Q: What stands out at this site on the target, precorrin-2 dehydrogenase from Lactobacillaceae?

A: A tryptophan, its broad ring on a helix beside a strand that can pair with a binder. Every structure and outcome here is a computed prediction, with nothing measured experimentally.

Q: The target sequence is: MRNVKHPYPINIDLSRKAVAVVGGGAVATRKIRALLDAAANVTVISPVLAPEIDTSQVTWRQKRYETGDIQAMDMIIACTDDAAVNAQITQDATHFQLVNNASDKTQSDFFNVAKLEDETLLLTVSTKGKSPATAKRIKQTLRRWLDDQHWFKGEDQ

The starting minibinder, of 63 residues, is: MSKIEYEIEGYPPEKYEKLVKAIAEFLLREPSPEELKDLELFLIFKNGPDSSSYRIKFKRLEQ

Here is the predicted structure of the unmutated complex.
């Protein structure tokens, strides 16, 4: 069972990593946007994609997931609407691959952390997995605090 | 009043020292003591000649 028991925060450069997103709905849309912002090479595996997904920015494999589809990937986001498929993706992943199962956090090698960023700065907020709701609230309140002091958008404020 | 100490791990550019202090001041006011125990923040400077990161660790001093 994949479960993050000993969180280890990292910064990772995804620009030379192959990332699979398995799924094409609302969750996939958010994950793909974030991965593209991080310059990842994104392959999306899904028979249908939400219209917000710009297919010119990804490699779209228009099919349902099958064992073997993720062999060449460094990182996998399993975010289909079928938890059994997400579990199969997690089981198919090797020891060398990092998996996030969006339908079952106990089957994930990593979690994203809350973040604030602009062109020059990245600030992350983590509760080490204990309370995502707290991390989100603190991030939102911190953003307001820093915006009031003219951080994160202006170079001359 | 409670006091918060913080440590900076890394090598901040001078122009961002005030940002680190602003974050420390926020953490004095917003998270509860229990929330603060689990809270971890990283600050990273993107696209600079030297990448730097900070870990801000806070401890409330008890009476």
């Amino acid at each position: 069972m994949r479960n993050v028991k000993h969180p280890y925060p990292i910064n990772i450069d995804l620009s030379r990593k192959a990332v699979a997103v398995v799924g094409g709905g609302a969750v996939a849309t958010r994950k793909i946007r974030a991965l593209l912002d991080a310059a990842a090479n994104v392959t999306v595996i899904s028979p249908v994609l939400a219209p917000e997904i710009d297919t010119s920015q990804v490699t779209w494999r228009q099919k349902r997931y099958e064992t073997g589809d993720i062999q060449a990937m460094d990182m996998i986001i399993a975010c289909t609407d079928d938890a059994a498929v997400n579990a199969q993706i997690t089981q198919d992943a090797t020891h060398f691959q990092l998996v996030n199962n969006a339908s079952d956090k106990t089957q994930s090698d990593f979690f994203n952390v809350a973040k604030l960023e602009d062109e020059t700065l990245l600030l992350t907020v983590s509760t080490k997995g204990k309370s995502p709701a707290t991390a989100k609230r603190i991030k939102q309140t911190l953003r307001r605090w820093l915006d009031d002091q003219h951080w994160f958008k202006g170079e001359d404020q | 009043m409670s006091k918060i100490e913080y440590e900076i791990e890394g090598y901040p550019p001078e122009k961002y020292e005030k940002l680190v202090k602003a974050i420390a001041e926020f953490l004095l006011r917003e998270p509860s003591p229990e929330e603060l125990k689990d809270l971890e923040l990283f600050l990273i400077f993107k696209n600079g000649p030297d990448s730097s990161s900070y870990r801000i660790k806070f401890k409330r001093l008890e009476q």

How do they meet?

A: The binder's first helix lies against that tryptophan, Trp145, and its second strand pairs with the target's Thr120 to Ser126. Binder Glu35 and Asp38 form salt bridges with Arg137 and Lys130. Residues numbered above 100 belong to the target, as do Pro9, Ile10 and Asn11; the others named are the binder's.

Q: Is E40I harmful or helpful?

A: Very harmful, by prediction, with no reliable pose emerging. Glu40, on the second strand, bonds through its backbone to Ser126 and rests against Lys128. Isoleucine lacks its charge but could make the same backbone bond, so the contacts don't explain so large a drop.

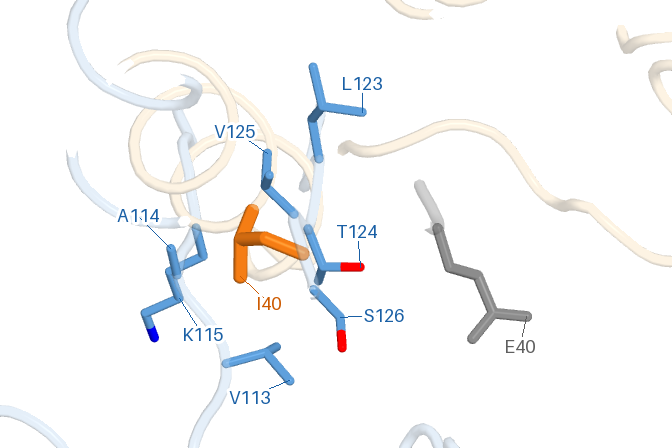
E40I laid onto the earlier pose near Ser126 and Lys128, with the old side chain gray, the new one orange and target residues blue. Here and below, any dashes link polar atoms that lie close in one sampled model; the text counts only contacts that most of the models share.

Q: What happens to affinity with E30S/L39I/L43Y/F45H?

A: Predicted affinity falls. Ile39 settles against Ile138 and Tyr43 reaches Leu121, but Ser30 only grazes Thr141, and His45 gives up the phenylalanine's contact with Leu121. Leu41 also leaves Leu123. The lost nonpolar packing may outweigh the gains.

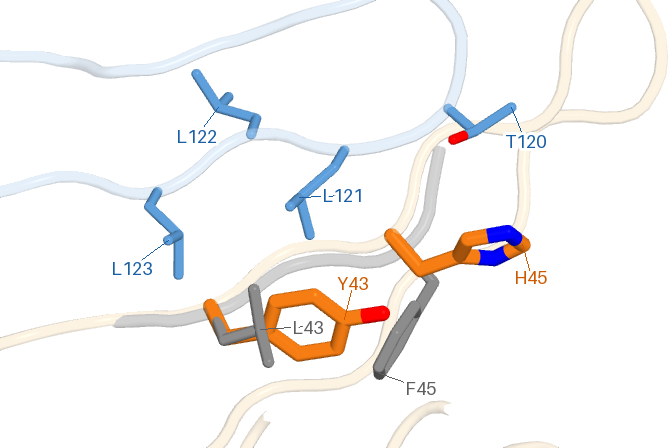
L43Y and F45H beside Thr120, Leu121 and Leu123.

Q: Does I23V/E25Y/F26L/D38R make the binder less effective?

A: Yes, far less, the prediction says, and no placement is trustworthy. Smaller side chains replace Ile23 and Phe26, which cover the target helix, and Glu25 changes beside Trp145. Arginine replaces the loop aspartate paired with Lys130, possibly turning attraction into repulsion.

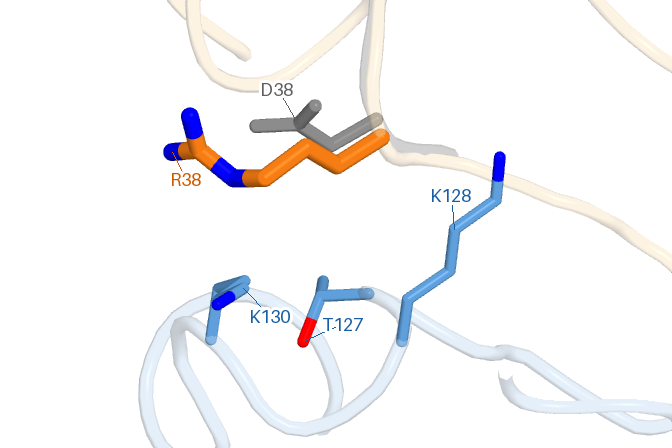
D38R near Thr127, Lys128 and Lys130.

Q: Can you tell me whether F26H damages the interface?

A: It is predicted to benefit binding, giving the best design so far. Phe26, on the first helix, touches Ile138, Thr141, Leu142 and Trp145. Histidine concentrates on Trp145, adding a hydrogen bond, while Ala22 and Ile23 pack against that ring and Leu27 meets Ile138. A smaller, polar ring may let the helix seat better, despite lost contacts at Tyr16, Lys18 and Leu19.

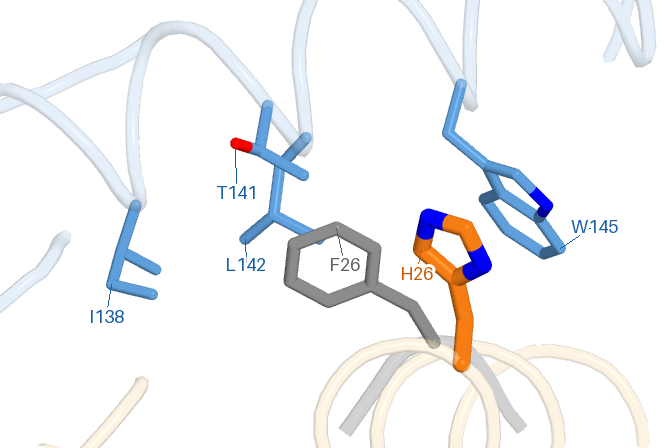
F26H among Ile138, Thr141, Leu142 and Trp145.

Q: Building on His26, which way does L19Y/L43R/I44L/K46Q shift affinity?

A: Sharply downward, in a prediction that leaves the pose uncertain. Leu19 normally lies against Trp145 and Trp151, and Ile44 against Leu122. Gln46 cannot keep the lysine's salt bridge to Glu117, and Arg43 brings charge where leucine meets Leu121 and Leu123, which is plausibly costly.

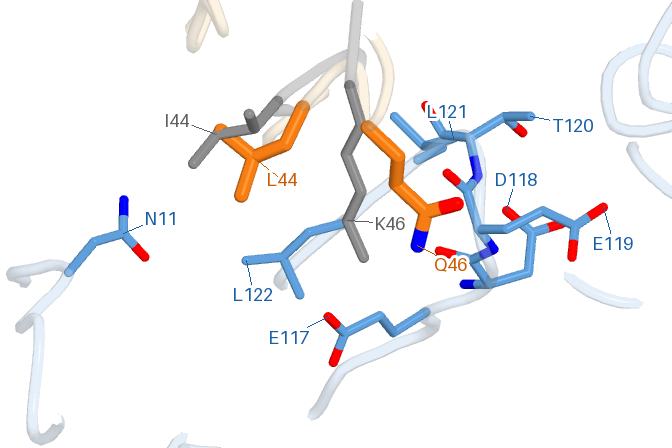
K46Q and I44L laid onto the earlier pose near Glu117, Thr120 and Leu122.

Q: Does the A22W/E30G/E35M/L41E variant lose affinity?

A: Yes, heavy losses are predicted, with no dependable pose. Both glutamates paired with Arg137 disappear, tryptophan may crowd Trp145 where alanine fits, and Glu41 puts charge where leucine meets Val125 and Leu142. Any of these could be responsible.

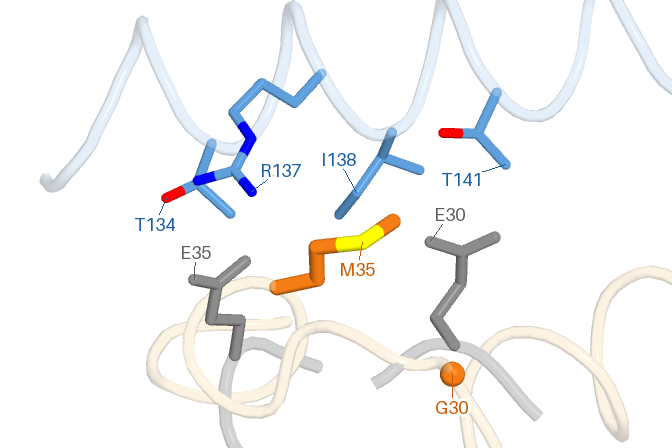
E35M and E30G near Thr134, Arg137 and Ile138.

Q: Does A22I/E40R/L43W/I44Y help or harm?

A: It harms greatly, as modelled, and the binder finds no convincing position. Every replacement is larger: one faces Trp145, and the others lie along the paired strand, opposite Ser126, Leu123 and Leu122. Crowding is a possible cause.

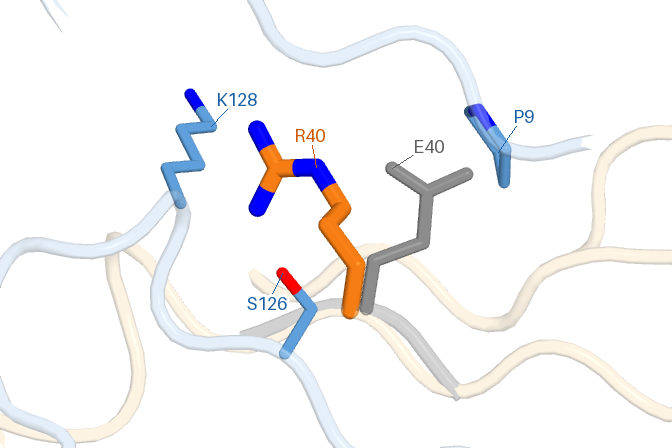
E40R near Pro9, Ser126 and Lys128.

Q: What becomes of affinity with L19E/E35Q/L39F/L41Y?

A: It is expected to fall. Phe39 spreads from Ile138 to Val125, Thr127 and beyond, but Gln35 trades the Arg137 salt bridge for a hydrogen bond to Thr134. Glu19 loses Trp145, and both position 41 and Leu27 lose Leu142. Broader contact in the loop seemingly cannot compensate.

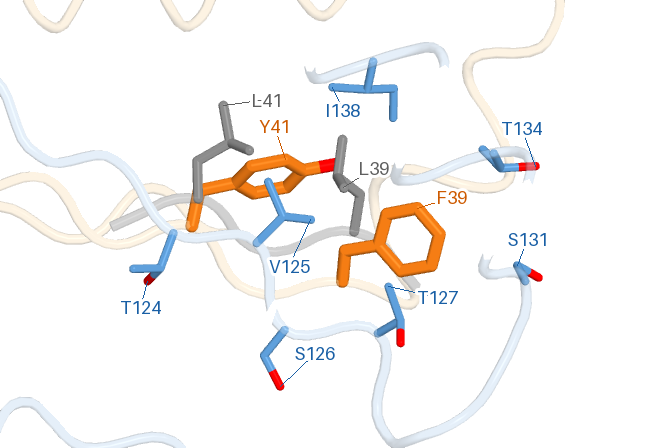
L39F and L41Y near Val125, Thr127 and Ile138.

Q: Does P31F/F42M/I44T/K46F leave the binder less effective?

A: No, it is predicted to be more effective, and becomes the best design so far. Phe31 covers Arg137, Ile138 and Thr141 from a loop where proline makes no lasting contact. Met42 moves from Asn11 to Ile10, Thr44 hydrogen-bonds to Asn11, and Phe46 exchanges the Glu117 salt bridge for packing on Leu122. The backbone pairing survives, and Ser53 and Arg55 add hydrogen bonds to Asn11 and Pro9's backbone. No one substitution can be credited.

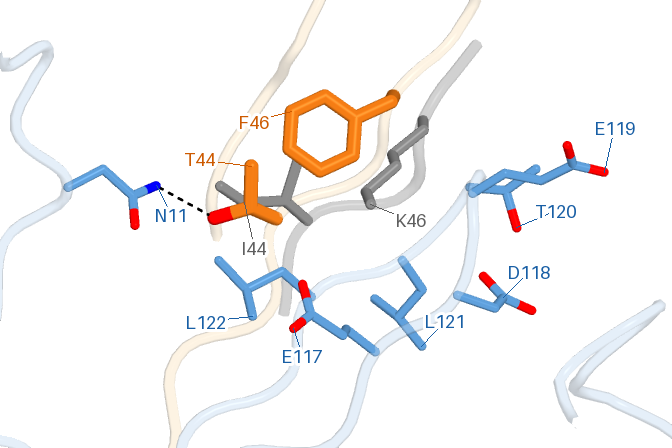
K46F and I44T near Asn11, Glu117, Thr120 and Leu122.

Q: From there, would I23V/L39S/M42Y/F46S damage the interface?

A: Yes, modelled binding suffers. Val23 loses Leu146, Ser39 hardly reaches Ile138, and Ser46 keeps its backbone bond but none of the ring's packing. Tyr42 shifts from Ile10 to Pro9, and the hydrogen bonds to Asn11 and Pro9 vanish. Both packing and polar losses probably contribute.

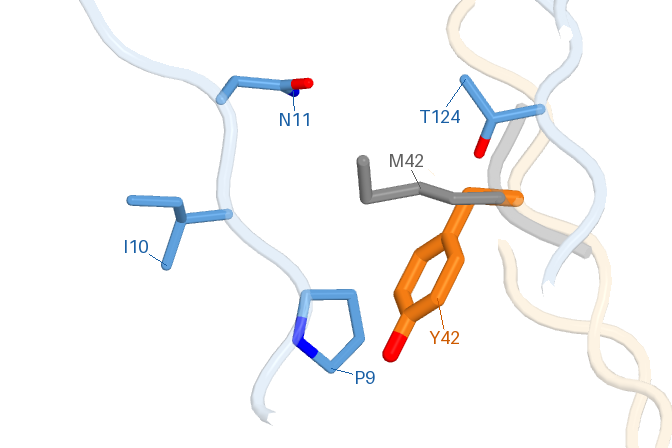
M42Y near Pro9, Ile10 and Asn11.

Q: In which direction does D38Y/L39W/M42N/T44L move affinity?

A: Predicted affinity drops steeply, without a credible pose. Tyr38 cannot form the Lys130 salt bridge, nor Leu44 the side-chain hydrogen bond to Asn11. Asn42 is a polar replacement beside Ile10, and Trp39 may be too bulky beside Ile138.

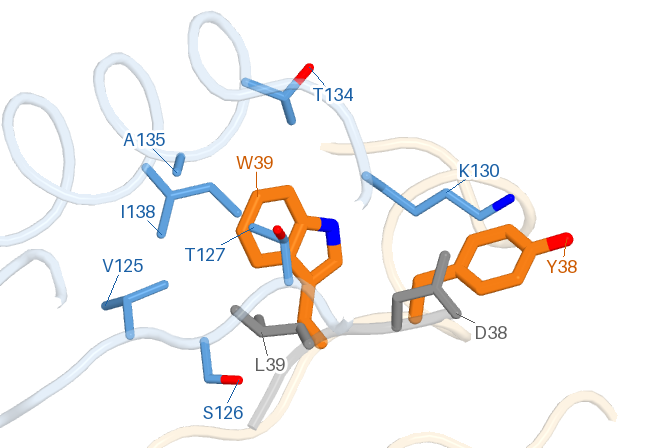
L39W and D38Y near Thr127, Lys130 and Ile138.

Q: Is affinity lost with F31A/E35L/E40K/L43I?

A: Yes, a great deal, by prediction. Ala31 lets go of the target helix, and Leu35 touches Thr134 instead of pairing with Arg137. Lys40 loses Pro9 and Ile43 loses Leu121. Removing both ring and charge around Arg137 may matter most.

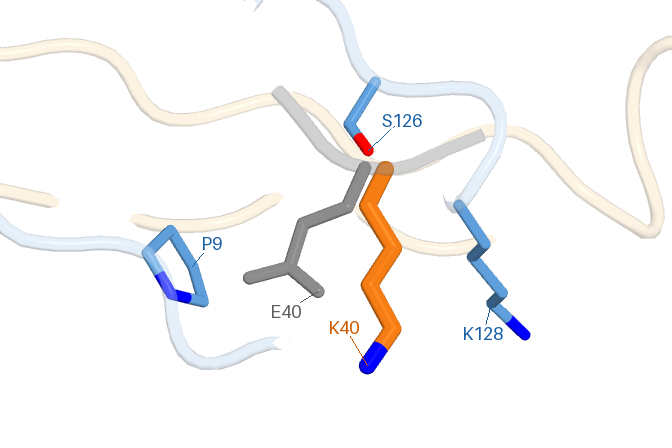
E40K near Pro9, Ser126 and Lys128.

Q: Is I23A/E40I/L43F/R55V harmful or helpful?

A: Helpful, according to the prediction, and it is now the best design so far. Ala23 meets Trp145 instead of Leu142 and Leu146, and Phe43 keeps Leu121 and Leu123. Val55 packs against Pro9, replacing a hydrogen bond. Ile40 keeps the Ser126 backbone bond and touches Lys128, which Asp38 now also reaches. E40I alone fares badly in the starting design, so its effect may depend on its surroundings, or the other substitutions may outweigh it.

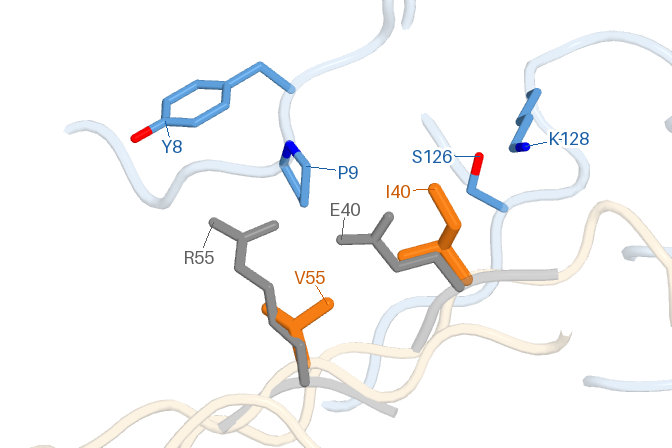
E40I and R55V near Pro9, Ser126 and Lys128.

Q: What happens to affinity when L19F is added to that design?

A: Predicted affinity holds about steady, so Leu19 stays. Phenylalanine keeps the first helix's contacts with Trp145, Leu146 and Trp151 and adds Leu121. Leucine apparently covers this nonpolar patch well enough.

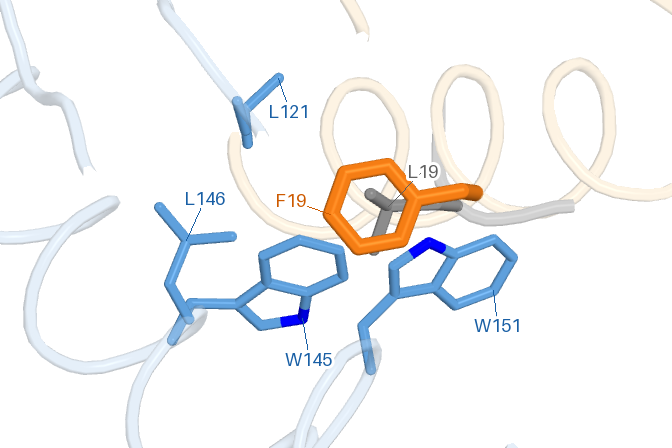
L19F among Leu121, Trp145, Leu146 and Trp151.

Q: Does A23R/L39F/L41M/F46L make the binder less effective?

A: Yes, as computed. Arg23, Phe39 and Met41 all touch more of the target, but Ala22 and His26 come off Trp145, and Leu27 off Ile138. Leu46 also loses Leu121 and Leu122. The added bulk may unseat the helix.

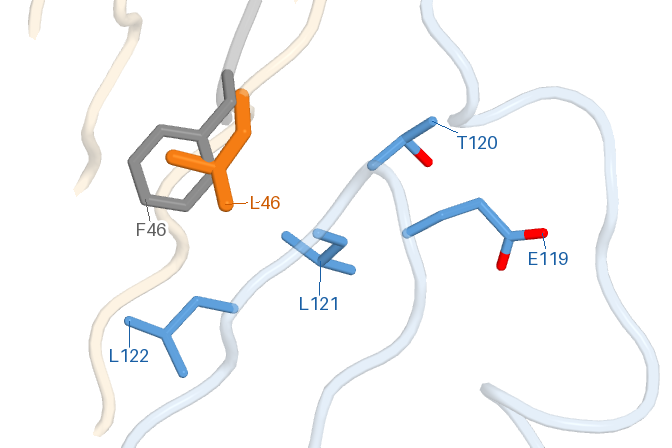
F46L near Thr120, Leu121 and Leu122.

Q: Can you say whether E35R/L39A/L41F/V55L damages the interface?

A: Binding is predicted to suffer severely. Arg35 sets a positive charge beside Arg137, likely repelling it. Phe41 extends to Ile138 and Leu142, and Leu55 still meets Pro9, but Ala39 only brushes Ile138, and Asp38 loses its salt bridge to Lys128.

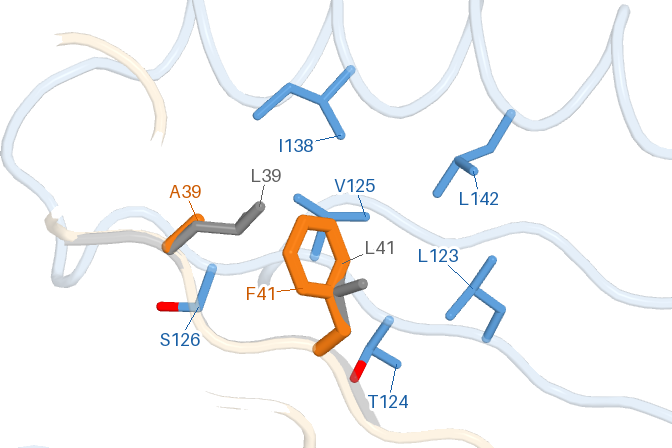
L41F and L39A near Val125, Ile138 and Leu142.

Q: Which design is best overall?

A: The one combining F26H, P31F/F42M/I44T/K46F and I23A/E40I/L43F/R55V. It has a confidently modelled interface and is predicted to bind far better than the start.

Its sequence is: MSKIEYEIEGYPPEKYEKLVKAAAEHLLREFSPEELKDLILMFTFFNGPDSSSYVIKFKRLEQ

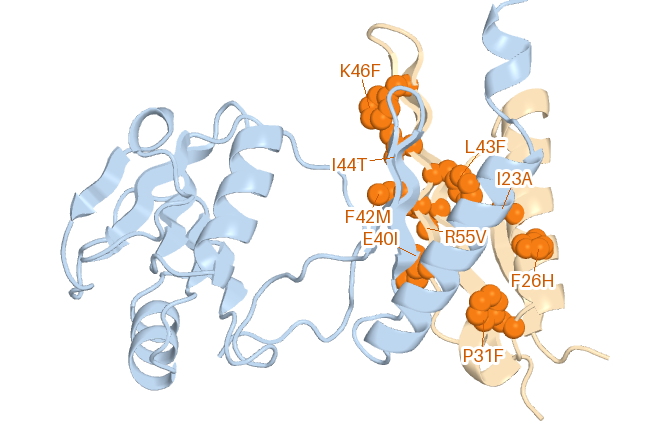
The final complex, with the target pale blue, the binder pale orange and side chains that differ from the start as orange spheres.

Q: What does this target want from a binder?

A: The predictions favor a strand paired with Thr120 to Ser126, carrying nonpolar side chains at 41, 42, 43, 45 and 46, with threonine at 44 for Asn11. Around Trp145, they favor leucine or phenylalanine at 19, small residues at 22 and 23, and histidine at 26. That histidine is the only gain isolated by a single substitution, though the final model shows it packing without the hydrogen bond. Leu27, Phe31 and Leu39 cover Ile138, while acids at 35 and 38 meet Arg137, Lys128 and Lys130.

The predictions discourage removing those acids, putting charge at 41 or 43, enlarging 22, or replacing the leucines at 39 and 41, although all that evidence comes from combined substitutions. Extra contacts alone do not ensure better predicted binding, especially when they come at the expense of those on Trp145 or Arg137.